Interviewer: The site on this ferredoxin is a helical surface that mixes acids and lysines with small and aromatic side chains. How does a nanobody fit among charges of both signs without burying any unpaired?

The target sequence is: MSHENYQSIIETLHECMSTCNHCYDACLKEDNVKMMAQCIRLDRECADICAYLEQALGRGTPFVPELAQVCADICEACGTECKKHDHDHCQKCAEVCFKCAEECKKLAS

The starting nanobody is: QVQLQESGGGLVQPGGSLRLSCAASGTISSSYGMGWYRQAPGKERELVASILLERFTDYAESVEGRFTISRDNVKNTLYLQMNSLKPEDTAMYYCRDFYGDSWGQGTQVTVSS

Designer: Numbering runs sequentially along each chain, with no antibody scheme. The nanobody's CDR1 starts against the target's Glu76 and Glu102, CDR2 runs from Asp73 to Lys84, and CDR3 reaches Thr80, Lys83, Lys84, Phe98 and Glu102. All structures and binding effects here are computed, not measured. Each mutant is built on the running best and compared with it.

Interviewer: Briefly, how does changing the nanobody's phenylalanine 98 to leucine affect binding?

Designer: It is predicted to erode binding. This CDR3 ring rests on the target's Thr80, Lys83 and Lys84, and with leucine the complex cannot be placed reliably. A flat ring may cover the lysines' hydrocarbon stems better than a branched chain.

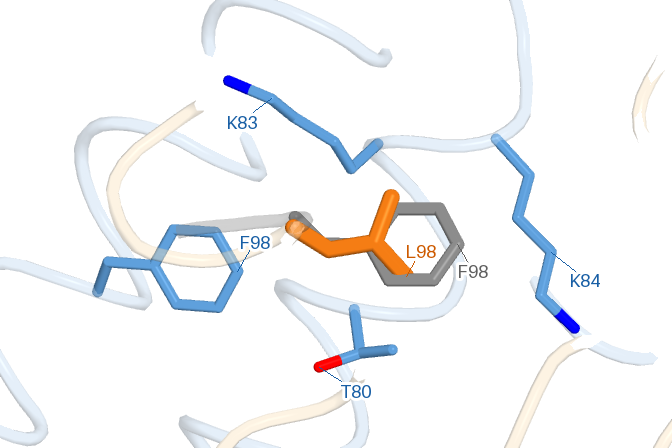
Phenylalanine 98 to leucine beside the target's Thr80, Lys83, Lys84 and Phe98, with the old side chain gray, the new one orange and target residues blue. These views use one predicted model apiece and draw its polar contacts as dashes; a bond that most other predictions lack is treated as absent in the text.

Interviewer: Assume we change serine 50 to tryptophan. Is binding predicted to drop?

Designer: Yes, it's predicted to drop. Ser50 in CDR2 hydrogen-bonds to the target's Lys84, while the mutant has no dependable pose. The indole is probably too bulky here.

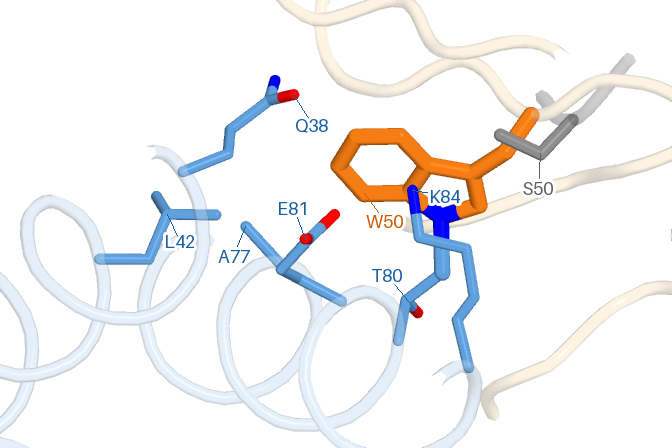
Serine 50 to tryptophan, with target residues including Thr80, Glu81 and Lys84.

Interviewer: I only have budget for mutants that improve binding. Does the nanobody's phenylalanine 98 to aspartate qualify?

Designer: It doesn't; predicted binding goes down, and the docking becomes uncertain. An acid looks attractive beside the target's Lys83 and Lys84, but their stems apparently need the ring's nonpolar surface.

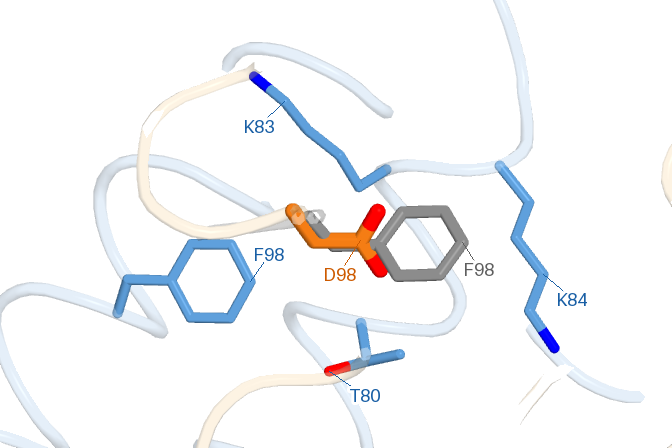
Phenylalanine 98 to aspartate, overlaid on the earlier pose, near the target's Thr80, Lys83 and Lys84.

Interviewer: What does arginine 96 to glutamine do?

Designer: It weakens predicted binding. Arg96 in CDR3 only grazes the target's Lys83, yet the mutant has no trustworthy pose. That faint contact doesn't explain the loss.

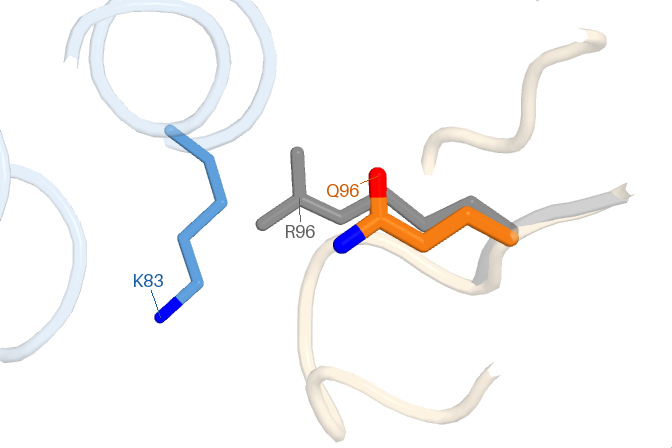
Arginine 96 to glutamine, overlaid on the earlier pose, near the target's Lys83.

Interviewer: Suppose we change aspartate 58 to serine. Should binding fall?

Designer: Yes, it's expected to fall. Asp58 in CDR2 forms a salt bridge with the target's Lys84 but also sits near Glu81, a like charge. With serine the binding mode is unresolved, so the bridge seems worth the repulsion.

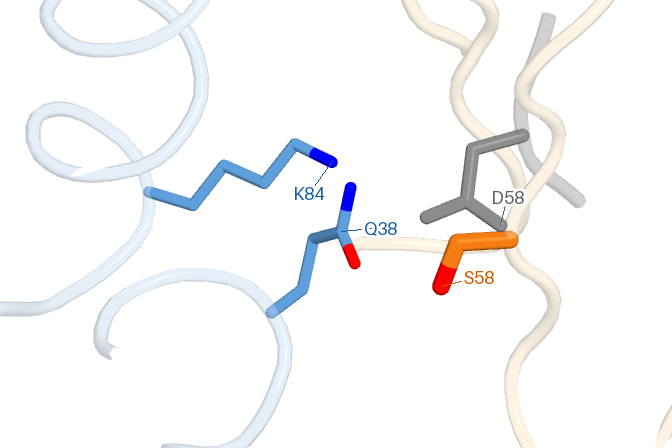
Aspartate 58 to serine, with the target's Gln38 and Lys84.

Interviewer: Does aspartate 101 to glutamate earn a place in my budget?

Designer: No, computed binding goes down. Asp101 in CDR3 lies against the target's Lys83 and forms a salt bridge with it. Glutamate keeps the charge but yields no reliable pose, suggesting that reach matters too.

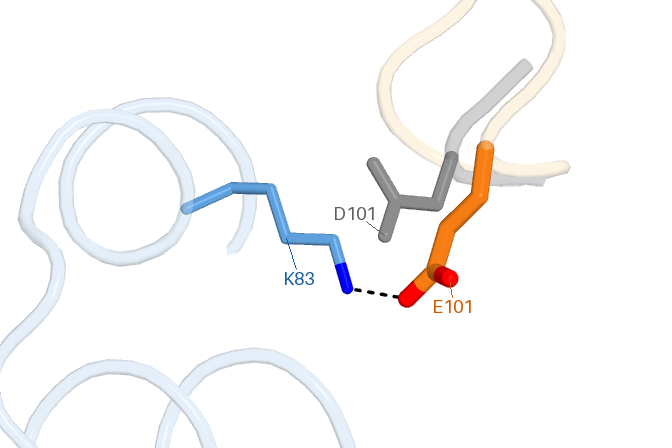
Aspartate 101 to glutamate, with the target's Lys83.

Interviewer: How does tyrosine 99 to arginine change binding?

Designer: It is predicted to boost binding. In CDR3, Tyr99 leans on the target's Phe98 and Glu102 and hydrogen-bonds to the latter. Arginine still meets that Phe98, hydrogen-bonds to its backbone, and forms salt bridges with Glu76 and Glu102. Pairing those acids plausibly outweighs the target's nearby positive Lys105. This becomes the running best.

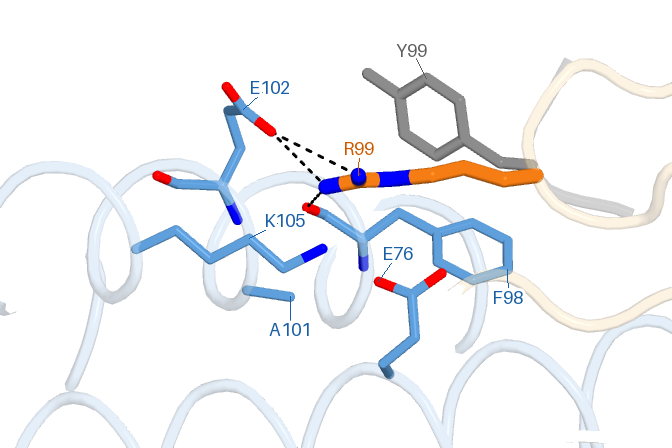
Tyrosine 99 to arginine, with target residues including Glu76, Phe98, Glu102 and Lys105.

Interviewer: Assume we change tyrosine 32 to histidine. Is binding predicted to drop?

Designer: No, it's predicted to rise, and His32 is carried forward. Tyr32 in CDR1 sits against the target's Glu76, whereas histidine only brushes Glu76 and Lys105. The nanobody's Leu52 also loses contact with Glu76. These thinner contacts don't account for the gain.

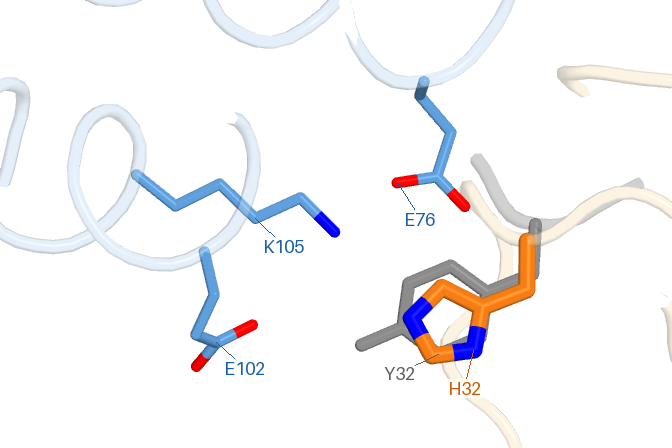
Tyrosine 32 to histidine, with the target's Glu76, Glu102 and Lys105.

Interviewer: Would leucine 52 to valine qualify for funding?

Designer: It would; predicted binding goes up a lot. Leu52 in CDR2 now meets only the target's Ala77, while valine nestles against Glu76, Ala77 and Thr80. The shorter side chain probably lets the loop settle closer to the helix. In this new running best, the nanobody's His32 also rests on Glu76 and hydrogen-bonds to Lys105.

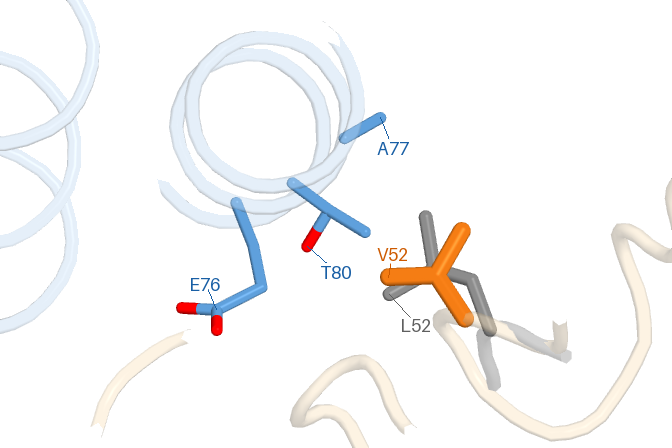
Leucine 52 to valine, with the target's Glu76, Ala77 and Thr80.

Interviewer: What is the effect of the nanobody's phenylalanine 98 to tyrosine?

Designer: It leaves predicted binding about as is. Tyrosine covers the target's Thr80, Lys83 and Lys84 just as phenylalanine does, with no evident benefit from its hydroxyl. Phenylalanine stays.

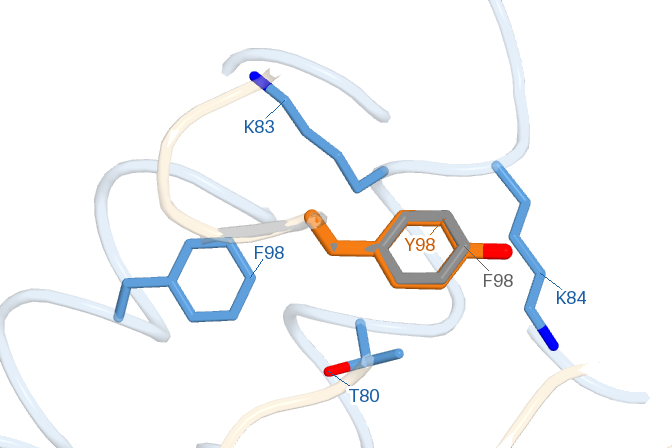
Phenylalanine 98 to tyrosine, with the target's Thr80, Lys83, Lys84 and Phe98.

Interviewer: Suppose we change that phenylalanine 98 to alanine. Does binding decline?

Designer: Yes, it's predicted to decline steeply, with no convincing pose. A methyl group can hardly replace the ring over the target's Thr80, Lys83 and Lys84. Taken together, the substitutions here point to a need for an aromatic side chain.

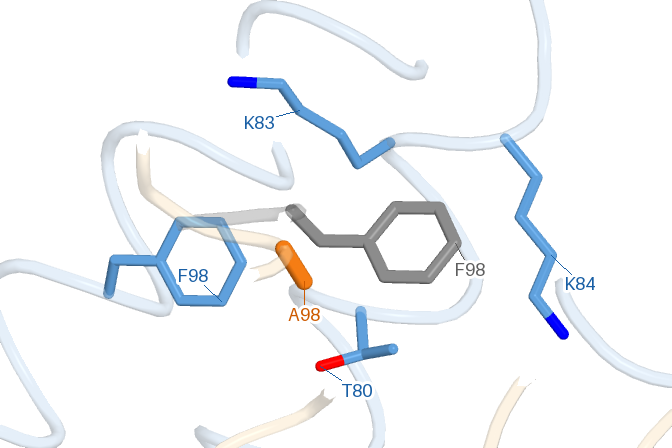
Phenylalanine 98 to alanine, with the target's Thr80, Lys83, Lys84 and Phe98.

Interviewer: Is valine 52 to isoleucine worth my budget?

Designer: It isn't; modelled binding goes far down. Isoleucine keeps the target's Ala77 and Thr80 but loses Glu76. The nanobody's His32 lets go of Glu76 and Lys105, and its Asp101 loses the salt bridge with Lys83. One extra carbon may be enough to shift the whole interface.

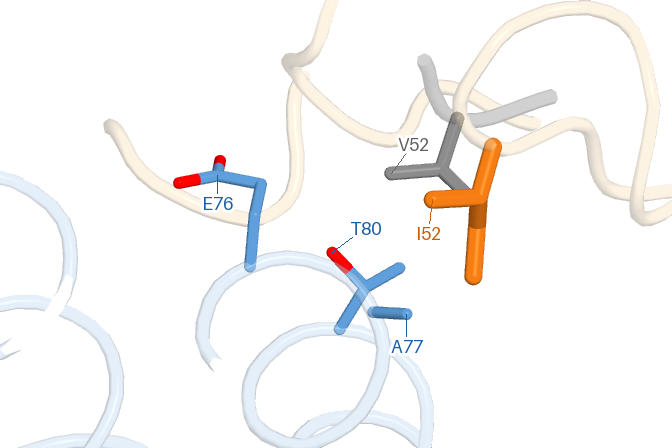
Valine 52 to isoleucine, with the target's Glu76, Ala77 and Thr80.

Interviewer: How does serine 31 to alanine affect binding?

Designer: Predicted binding is essentially unchanged. Ser31 in CDR1 skims the target's Glu76 and Lys105, and alanine skims only Glu76. The hydroxyl seems to contribute little, and the running best stands.

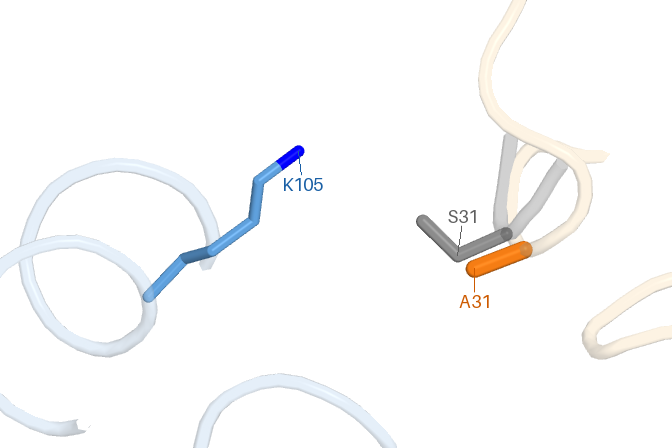
Serine 31 to alanine, with the target's Lys105.

Interviewer: Assume we change serine 29 to asparagine. Is a drop expected?

Designer: No, binding is predicted to stay about level. Either side chain at this CDR1 position makes only glancing contact with the target's Lys105, as fits the rim of an interface. Serine stays.

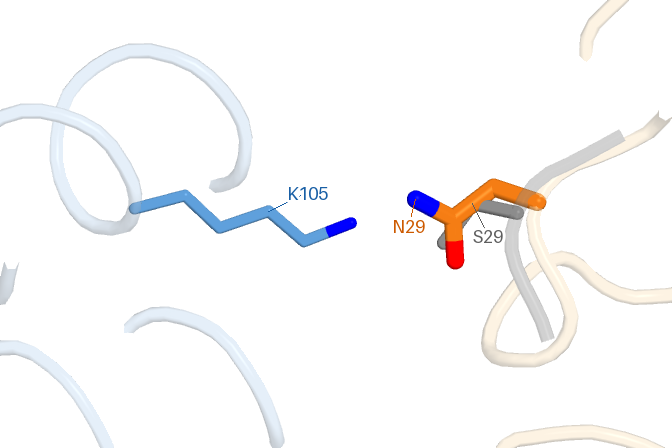
Serine 29 to asparagine, with the target's Lys105.

Interviewer: Does glycine 33 to asparagine make the funding cut?

Designer: It doesn't; predicted binding falls sharply. Gly33 in CDR1 lightly touches the target's Glu76 and Thr80. Asparagine hydrogen-bonds to both and presses on Thr80, but the nanobody's His32 and Val52 lose Glu76, and His32 loses its bond to Lys105. The added side chain likely acts as a wedge, costing more than its hydrogen bonds return.

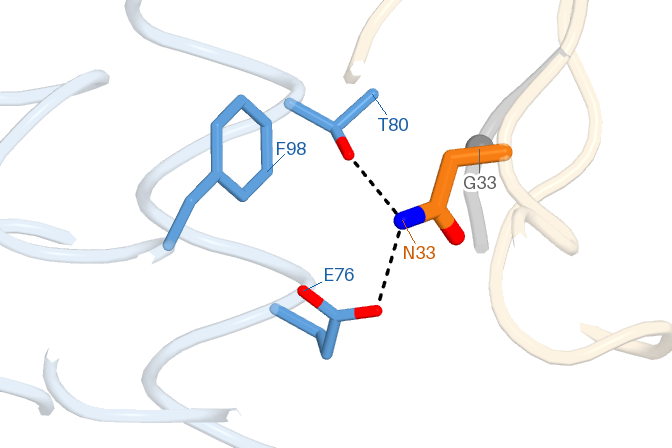
Glycine 33 to asparagine, with the target's Glu76, Thr80 and Phe98.

Interviewer: What does changing arginine 99 back to tyrosine do?

Designer: It leaves computed binding about the same, so arginine stays. Tyrosine gives up the salt bridges with the target's Glu76 and Glu102, but lies against its Phe98 and Glu102 and hydrogen-bonds to the latter. The nanobody's His32 loses its Glu76 and Lys105 contacts. Those losses don't explain a level result, but arginine's earlier advantage seems to depend on the surrounding residues.

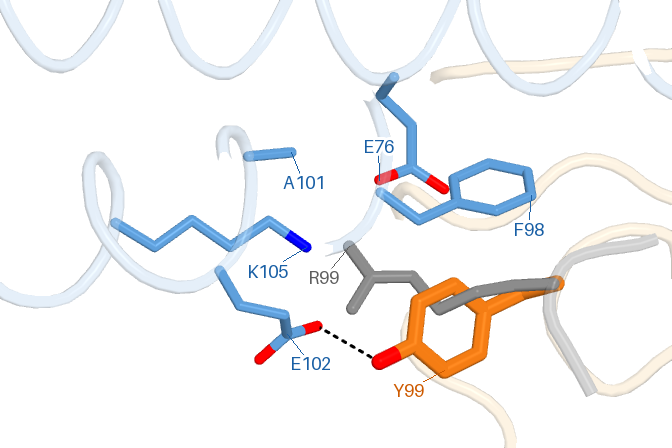
Arginine 99 to tyrosine, with target residues including Glu76, Phe98, Glu102 and Lys105.

Interviewer: Suppose we change serine 50 to tyrosine. Is binding predicted to drop?

Designer: Yes, it's predicted to drop heavily. Tyrosine trades serine's hydrogen bond with the target's Lys84 for one with Glu81, and rests on Thr80. The nanobody's His32 comes off Glu76, and its Asp101 no longer pairs with Lys83. As with tryptophan, a large ring here probably disturbs the fit.

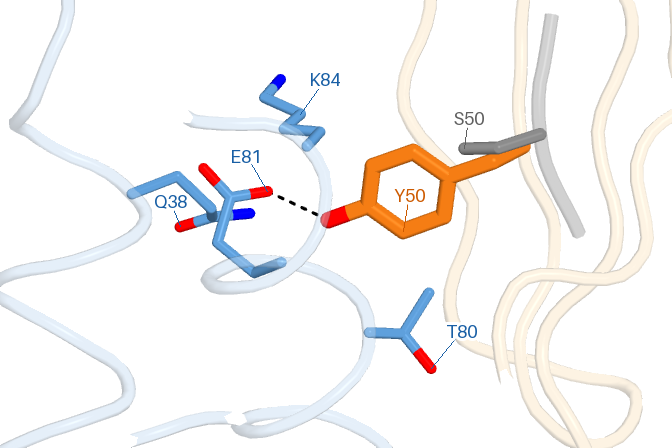
Serine 50 to tyrosine, with the target's Gln38, Thr80, Glu81 and Lys84.

Interviewer: Does leucine 53 to tyrosine qualify for my budget?

Designer: No, expected binding goes down a long way. Leu53 in CDR2 lies across the target's Asp73 and Glu76. Tyrosine keeps Asp73 and adds a hydrogen bond to it, but loses Glu76, and the salt bridge between the nanobody's Asp101 and the target's Lys83 breaks. A snug fit seems to matter more than the new bond.

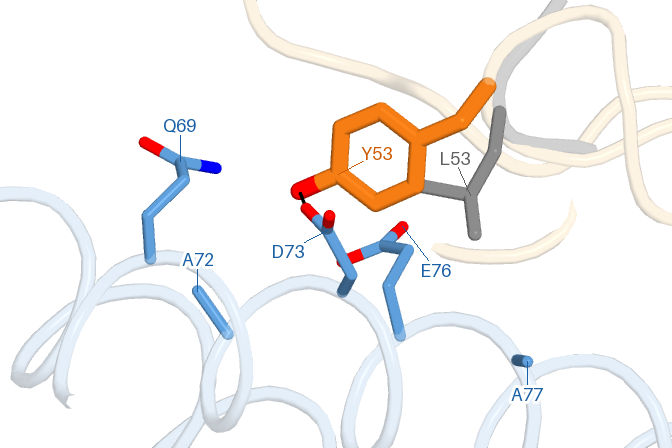
Leucine 53 to tyrosine, with target residues including Asp73, Glu76 and Ala77.

Interviewer: Briefly, how does valine 52 to proline change binding?

Designer: It erodes predicted binding. Proline keeps the target's Ala77 and Thr80 but loses Glu76. The nanobody's Gly33 gains a backbone hydrogen bond to Glu76, and its Phe56 reaches the target's Leu42 and Ala77, while His32 loses Glu76 and Lys105. Proline's constrained backbone may reshape the loop, so compactness alone appears insufficient.

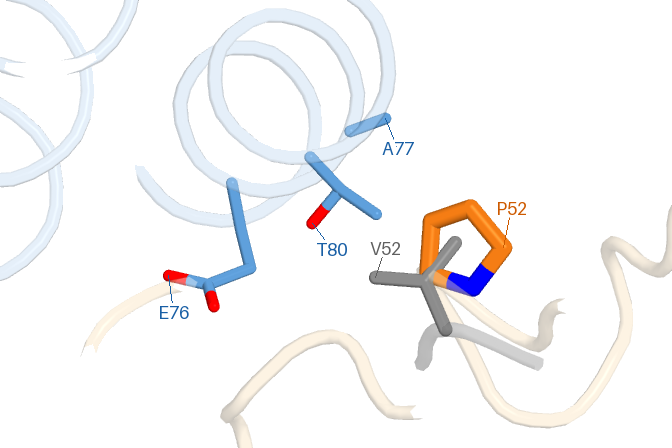
Valine 52 to proline, with the target's Glu76, Ala77 and Thr80.

Interviewer: Which design comes out best overall?

Designer: The one combining tyrosine 99 to arginine, tyrosine 32 to histidine and leucine 52 to valine. It is predicted to bind far better than the start, with a confidently modelled interface.

Its sequence is: QVQLQESGGGLVQPGGSLRLSCAASGTISSSHGMGWYRQAPGKERELVASIVLERFTDYAESVEGRFTISRDNVKNTLYLQMNSLKPEDTAMYYCRDFRGDSWGQGTQVTVSS

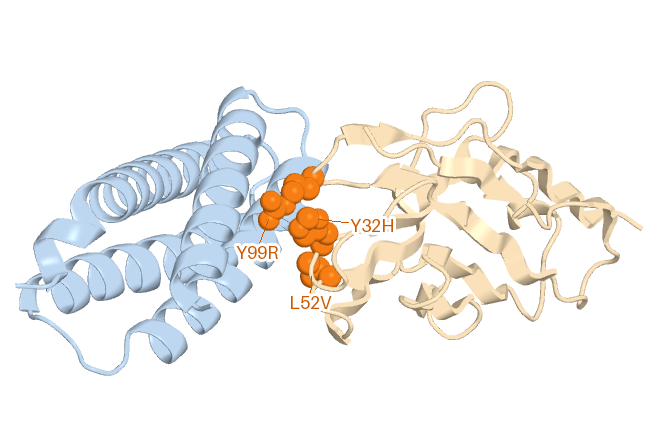
The whole final complex, with the target pale blue, the nanobody pale orange and the side chains that differ from the start as orange spheres.

Interviewer: So what does this target want from a binder?

Designer: The predictions favor a close fit along the helix bearing the target's Glu76, Ala77 and Thr80. On the nanobody, that means valine at 52, leucine at 53, glycine at 33, and histidine at 32 reaching toward the target's Lys105.

They also favor an aromatic ring at the nanobody's position 98, covering the target's Thr80, Lys83 and Lys84. Those lysines want polar partners too: the nanobody's Asp101 for Lys83, and its Ser50 and Asp58 for Lys84. Arginine at 99 complements the target's Glu76 and Glu102, though tyrosine does about as well in the final design. The nanobody's Arg96 is worth keeping for reasons that remain unclear, while its positions 29 and 31 tolerate the small changes tried.

The predictions argue against adding bulk at the nanobody's 33, 50, 52 or 53, even for a new hydrogen bond, and against proline at 52, losing the ring at 98, removing the acid at 58 or lengthening the one at 101.